Engineer: The target is a DUF1128 domain-containing protein from Bacillaceae: MDLSVKSGENVAFMLEQMQKQMQVVNSGVMKPEDYDIEQYDDLKDLHAYVMKKNHFSVRETEGIIQELSDLRKK

The starting nanobody, numbered sequentially along its chain, is: QVQLQESGGGLVQAGGSLRLSCAASGNSDELIRMGWYRQAPGKEREFVAAIWRGGNARYADSVKGRFTISRDNAKNTVYLQMNSLKPEDTAVYYCASFLPLYWGQGTQVTVSS

In silico complex, binder last:
Amino acid sequence: MDLSVKSGENVAFMLEQMQKQMQVVNSGVMKPEDYDIEQYDDLKDLHAYVMKKNHFSVRETEGIIQELSDLRKK
Amino acid sequence: QVQLQESGGGLVQAGGSLRLSCAASGNSDELIRMGWYRQAPGKEREFVAAIWRGGNARYADSVKGRFTISRDNAKNTVYLQMNSLKPEDTAVYYCASFLPLYWGQGTQVTVSS
Repeated sequence: MDLSVKSGENVAFMLEQMQKQMQVVNSGVMKPEDYDIEQYDDLKDLHAYVMKKNHFSVRETEGIIQELSDLRKK
Repeated sequence: QVQLQESGGGLVQAGGSLRLSCAASGNSDELIRMGWYRQAPGKEREFVAAIWRGGNARYADSVKGRFTISRDNAKNTVYLQMNSLKPEDTAVYYCASFLPLYWGQGTQVTVSS
């Protein structure tokens, strides 16, 4: 995937990768339709942060979920 | 390894305005989200506003329409324009980054009636 290309497919891909990396199931913030081009660059920044980490505490996981929730389009 | 420095706090009459600044230094190019929290005497620290590097912003309900957060990525600086200030806005305002979490030292804002 070339993440420099803004697309709905890349949004879905990034969210799926984050979900797997964080070992999160059934999260309401992993819906690709809640993000569009206006959120893309910020979502990509958060994705890069998450993919650098091998382990997440409960607090870190909750914090990242809150960041995603706050980033969604309203 | 990131340092956050607030400025712009002070004493202002109700209905007035203040502009807070927060300059980030160190490895600040990696800061995704920056924002402001505040803490009034005897209360817990509460969220005020946040802005992502791409310009998306979020506000607490109590400040929507009165406060505006902005960001100058070239200067690694975040601003909080506070208009229509009320005595209940009196607090120490902290600049913060998130993921990773860094805190500034805080700047006092006092709104007199």

Analyst: Every structure and binding change here is computed, not measured.

Engineer: What does R53N do in the binder's CDR2?

Analyst: It ranks worse than the starting design, which remains the baseline. Asparagine shortens the side chain and removes a positive charge, but neither design is placed reliably on the target, so contacts cannot explain the drop.

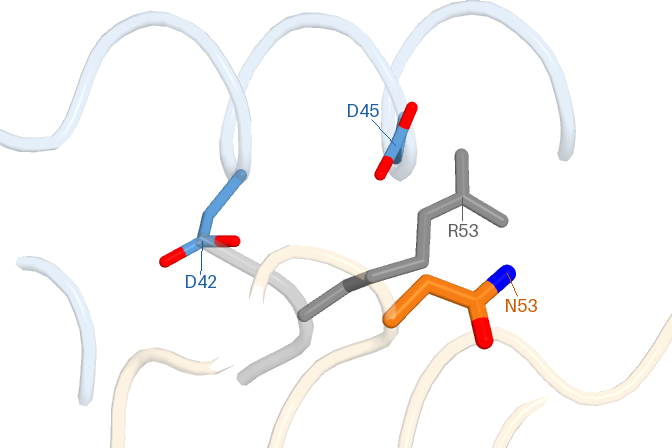
R53N beside target Asp42 and Asp45, with the old side chain gray, the new one orange and target residues blue. Only one of the repeated predictions is pictured each time, with dashes for its possible hydrogen bonds; some don't hold up in repeat predictions, and the text doesn't count them.

Engineer: And R33G, in CDR1?

Analyst: That mutant scores below the baseline and is dropped. Glycine removes the side chain and loosens the backbone. The binding pose is uncertain before and after, so the cause stays open.

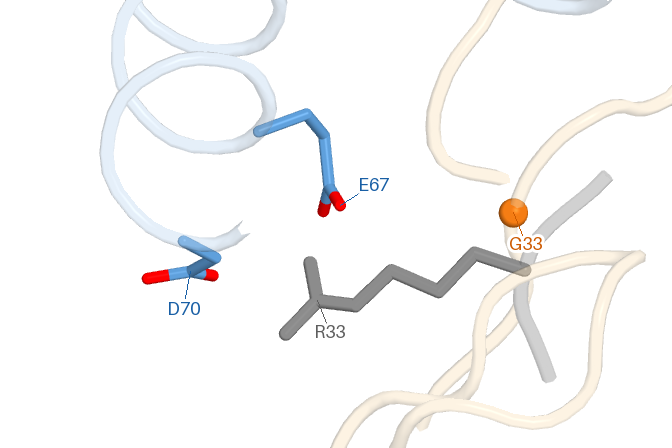
R33G with target Glu67 and Asp70.

Engineer: How does P100G fare in CDR3?

Analyst: It is predicted to boost binding and becomes the baseline. The model now settles on a pose, although the binder's Gly100 makes no consistent contact with the target. The benefit may be indirect: removing proline's rigid ring could let neighboring CDR3 residues fit the surface.

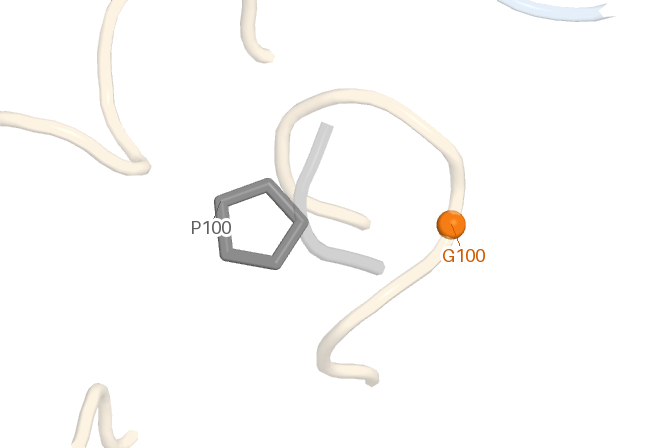
P100G, with the old binder overlaid on the new pose and no target residue near enough to draw.

Engineer: What about adding G54L in CDR2?

Analyst: It ranks about level, so Gly54 stays. The backbone hydrogen bond to target Asp42 survives, and leucine adds contact with target Asp41. Binder residues 55 and 56 gain backbone bonds to Asp42 and binder Arg53 meets target Asp45, but binder Leu99 loses target Tyr49. These changes may offset one another.

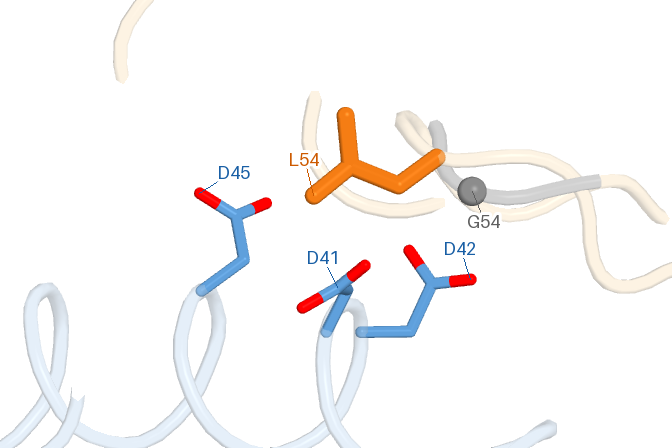
G54L with target Asp41, Asp42 and Asp45.

Engineer: What happens with R33N?

Analyst: Predicted affinity rises sharply, making P100G/R33N the baseline. The binder's Arg33 lies against target Glu67 and forms salt bridges with it and Asp70, whereas Asn33 simply hydrogen-bonds to Glu67. Binder Arg58 trades its bonds to the backbone of target Asp70 and Arg72 for a salt bridge with Asp70, and binder Ile32 shifts from target Tyr49 to Leu46. My inference is that a smaller residue lets the neighbors seat better, even at the cost of its own salt bridges.

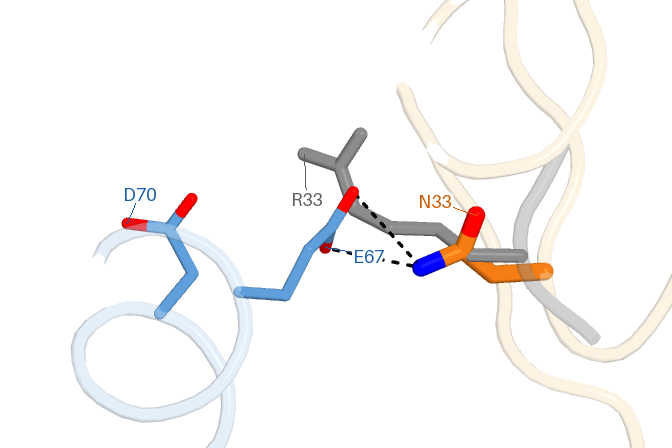
R33N with target Glu67 and Asp70.

Engineer: How does N56Y do in CDR2?

Analyst: It scores far below the baseline and is set aside. The binder's Asn56 hydrogen-bonds to target Asp42 and the backbone of Glu38 while resting against Leu71. Tyrosine keeps the Leu71 contact but bonds to the backbone of target Asp70 instead, and binder Ile32 slips from target Leu46 to Tyr49. The ring seems too large to take over the small amide's links.

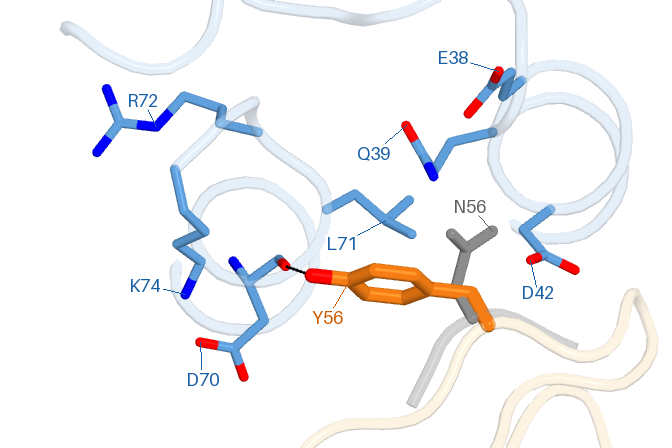
N56Y among target residues including Glu38, Asp42, Asp70 and Leu71.

Engineer: And G55I, next door?

Analyst: It is expected to reduce affinity, so Gly55 stays. Both residues only graze target Asp42, which leaves the loss unexplained by contacts. Isoleucine branches close to the backbone and might strain the binder's loop.

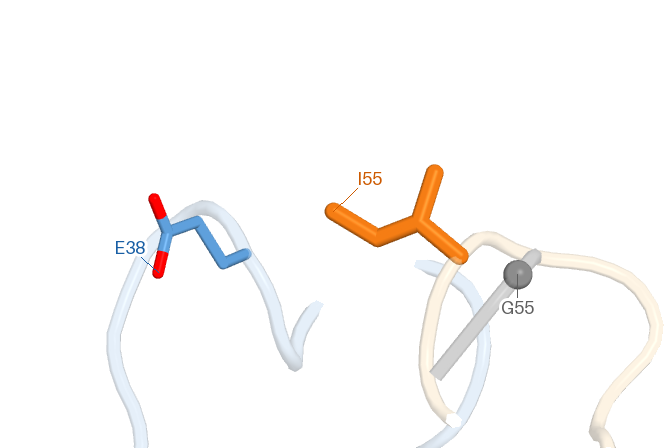
G55I with target Glu38.

Engineer: What does L99Q do in CDR3?

Analyst: Predicted affinity falls steeply, and the edit is discarded. The binder's Leu99 nestles against target Tyr49, Gly63 and Ile64, a largely nonpolar patch. With glutamine, the model no longer places the binder reliably. A polar amide is probably costly to bury where leucine fits.

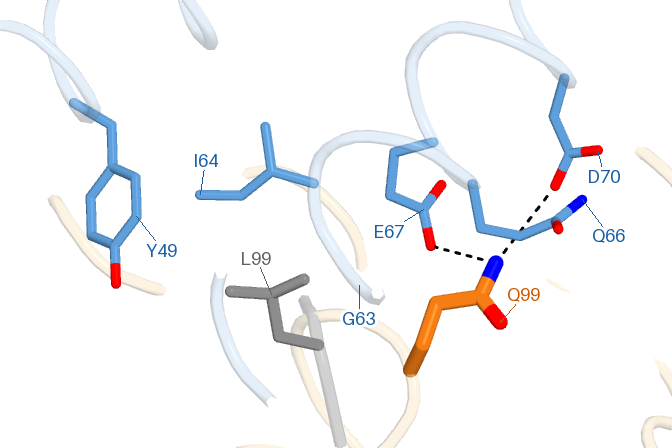
L99Q among target residues including Tyr49, Gly63 and Ile64.

Engineer: What about R53K?

Analyst: It scores about the same, and Arg53 is retained. That binder arginine forms a salt bridge with target Asp45, while lysine only brushes Asp42 and Asp45. A positive charge near these acids may be enough without a close pairing.

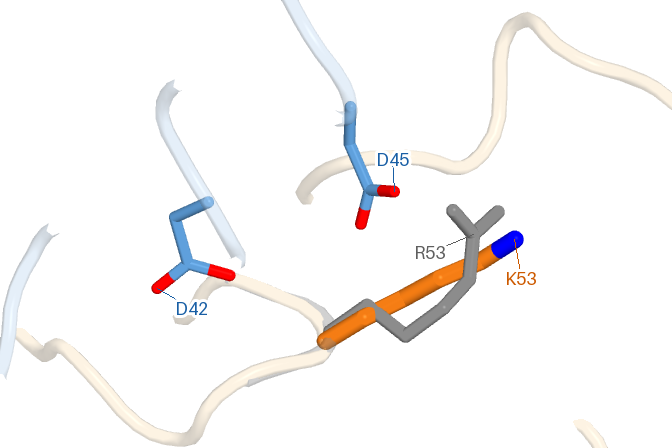
R53K with target Asp42 and Asp45.

Engineer: How does N33G compare?

Analyst: Predicted binding is essentially unchanged, so Asn33 stays. Glycine gives up the hydrogen bond to target Glu67, but binder Arg58 gains a salt bridge to that acid. Binder Asp29 also lies against target Lys52, and binder Ile32 moves from target Leu46 to Tyr49. This suggests that R33N helps mainly by removing arginine. Yet R33G ranks worse in the starting design, so the effect appears to depend on context, here the presence of Gly100.

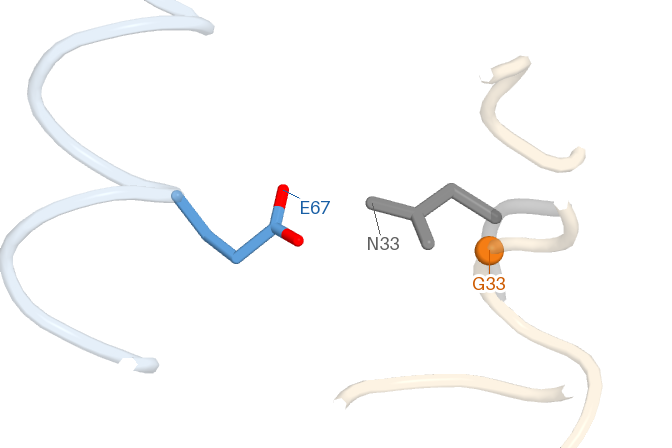
N33G with target Glu67.

Engineer: And D29E, in CDR1?

Analyst: It ranks alongside the baseline and is not adopted. The binder's Asp29 forms a salt bridge with target Lys52. Glutamate preserves that bridge and lays its longer chain against the lysine. The charge seems to matter more than the reach.

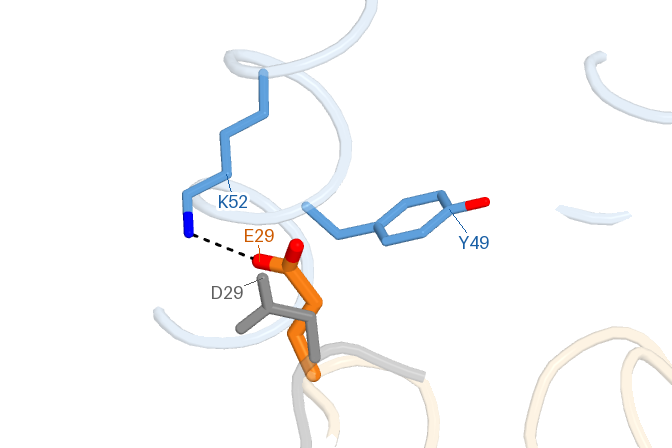
D29E with target Tyr49 and Lys52.

Engineer: What comes of F98N in CDR3?

Analyst: It is predicted to diminish binding greatly, so Phe98 stays. The binder's ring presses against target Leu46, Tyr49 and Glu67, and with asparagine the pose becomes uncertain. A small polar group probably cannot replace that broad nonpolar surface.

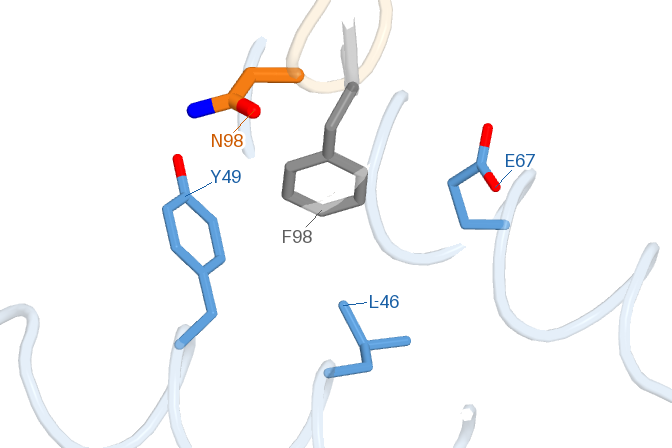
F98N with target Leu46, Tyr49 and Glu67.

Engineer: How about R53S?

Analyst: The mutant ranks worse and is left behind. Serine still reaches target Asp45, but through a hydrogen bond in place of the salt bridge. With lysine tolerated and both serine and the earlier asparagine scoring lower, positive charge looks like the useful property at this binder position.

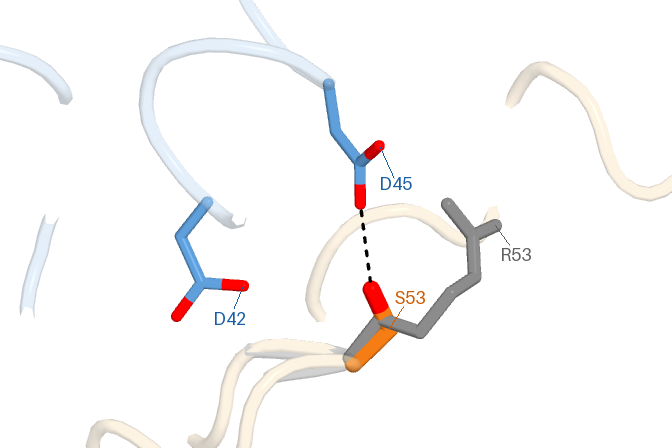
R53S with target Asp42 and Asp45.

Engineer: What does I32M do in CDR1?

Analyst: Predicted affinity holds steady, and Ile32 remains. Isoleucine touches target Asp45 and Leu46, and methionine extends that to Tyr49. Binder Glu30, Arg58 and Phe98 gain contacts with target Tyr49, Glu67 and Ile64, respectively. However, binder Asn33 loses its bond to Glu67, and binder Leu99 loses Tyr49 and Ile64. The interface seems to rearrange without a net benefit.

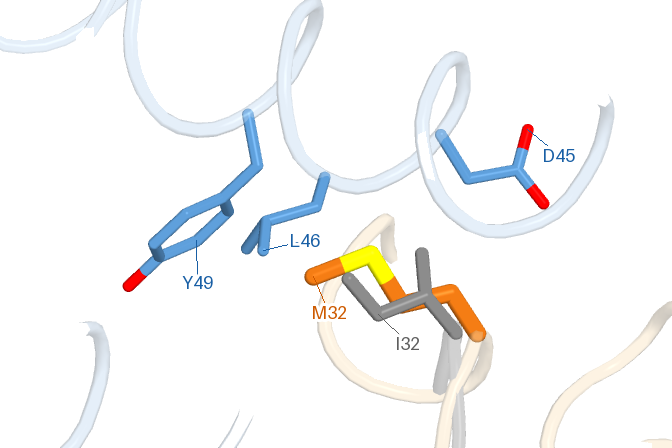
I32M with target Asp45, Leu46 and Tyr49.

Engineer: And N56R?

Analyst: It scores below the baseline, so Asn56 stays. Arginine keeps contact with target Leu71 but exchanges the bonds to Glu38 and Asp42 for bonds to the backbone of Asp70 and Arg72. Binder Ile32 gains target Tyr49, while binder Trp52 loses target Leu46. As with tyrosine, a longer side chain finds other partners that apparently do not compensate, even with a positive charge on this acidic surface.

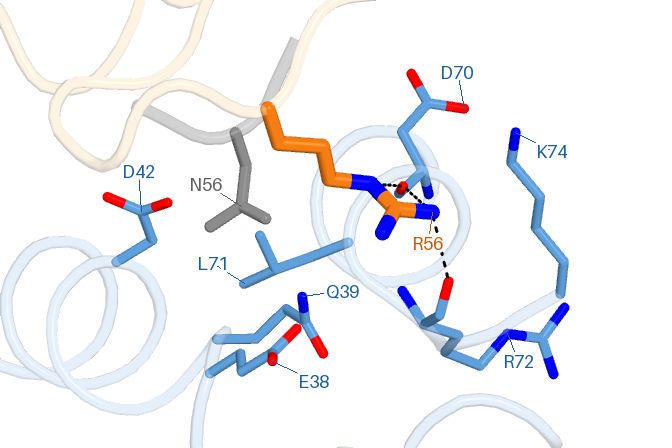
N56R among target residues including Glu38, Asp42, Asp70, Leu71 and Arg72.

Engineer: What about D29W?

Analyst: Predicted affinity falls, and Asp29 is kept. Tryptophan lies against target Tyr49 and Lys52 but cannot form the salt bridge. Since glutamate is tolerated, this binder position seems to benefit more from an acid than from extra contact area.

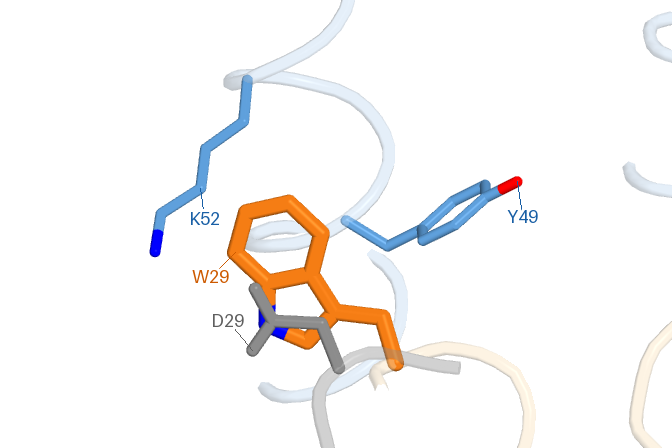
D29W with target Tyr49 and Lys52.

Engineer: How does G55K fare?

Analyst: It ranks about even and is not carried forward. Like glycine, lysine only skims target Asp42, so the added charge finds no firm partner. Glycine is evidently not essential at this binder position, and the earlier loss may reflect isoleucine's branching or nonpolar character.

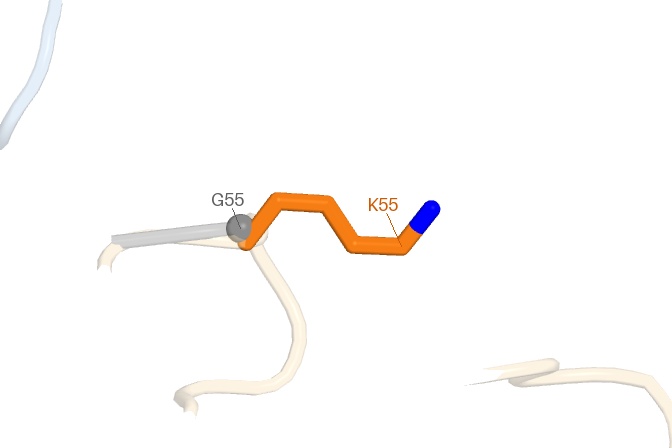
G55K, with no target residue near enough to draw.

Engineer: What does G54H do?

Analyst: It is expected to enhance affinity and joins the baseline. Histidine keeps glycine's backbone hydrogen bond to target Asp42, rests its ring against Asp41 and Asp42, and adds a hydrogen bond to Asp45. Leucine also reaches Asp41 but brings no predicted gain, so a polar ring able to bond with these acids is the likely advantage.

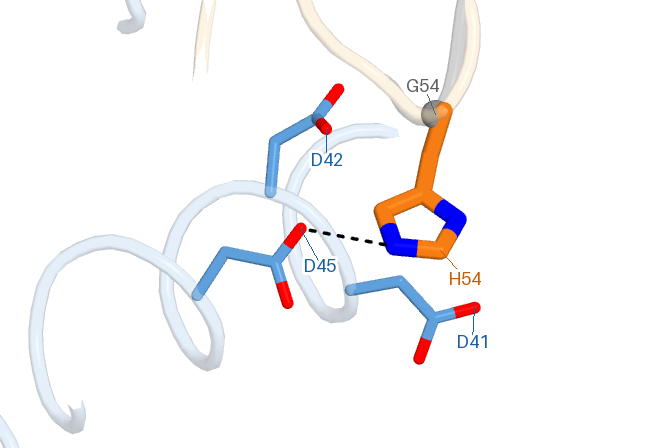
G54H with target Asp41, Asp42 and Asp45.

Engineer: And W52L, in CDR2?

Analyst: It ranks far worse, and Trp52 stays. The binder's tryptophan spans target Asp42, Leu46, Glu67 and Leu71, whereas leucine reaches only Asp42 and Leu71. Binder Asn33 gains some contact with Glu67, but binder Asn56 loses its bond to the backbone of target Glu38. Being nonpolar is apparently not enough, and the site seems to need the large ring's breadth.

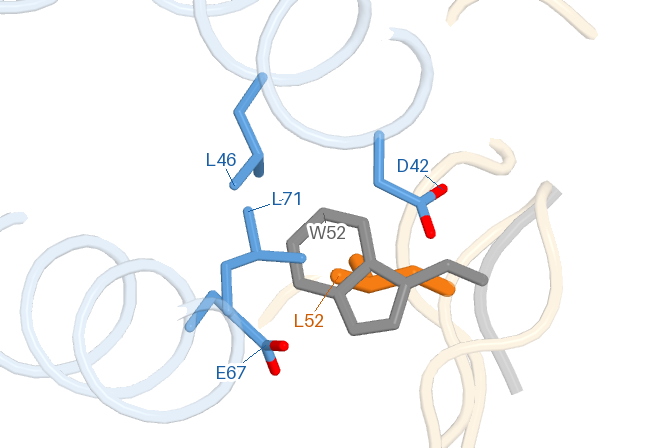
W52L with target Asp42, Leu46, Glu67 and Leu71.

Engineer: Which design comes out best overall?

Analyst: It is R33N/G54H/P100G, which scores far above the start and has a confidently predicted interface. Its sequence is: QVQLQESGGGLVQAGGSLRLSCAASGNSDELINMGWYRQAPGKEREFVAAIWRHGNARYADSVKGRFTISRDNAKNTVYLQMNSLKPEDTAVYYCASFLGLYWGQGTQVTVSS

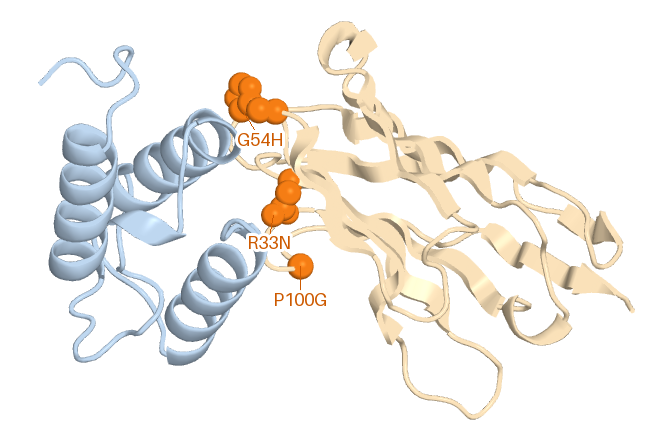
The final complex, with the target pale blue, the binder pale orange and side chains that differ from the start as orange spheres.

Engineer: What does this target want from a binder?

Analyst: The predictions favor large nonpolar side chains against the target's helices, with matched polar groups around them. Binder Trp52, Phe98 and Leu99 carry the center, together covering target Leu46, Tyr49, Gly63, Ile64, Glu67 and Leu71. Binder Ile32 adds contact with target Asp45 and Tyr49, and methionine is tolerated there.

Around that center, they favor a positive charge at binder position 53 and histidine at 54, both facing target Asp45, and a compact asparagine at 56 bonding to target Glu38 and Asp42. An acid at binder position 29 suits target Lys52, and binder Arg58 pairs with target Asp70, though no mutant tests it directly. Glycine is favored over proline at binder position 100, and with that in place, a small residue is favored at 33.

The predictions argue against shrinking Trp52, putting polar amides at 98 or 99, adding bulk at 56, placing isoleucine at 55, or removing the charges at 29 and 53. They also caution against adding arginine simply because the target is acidic: at binder positions 33 and 56, asparagine ranks better.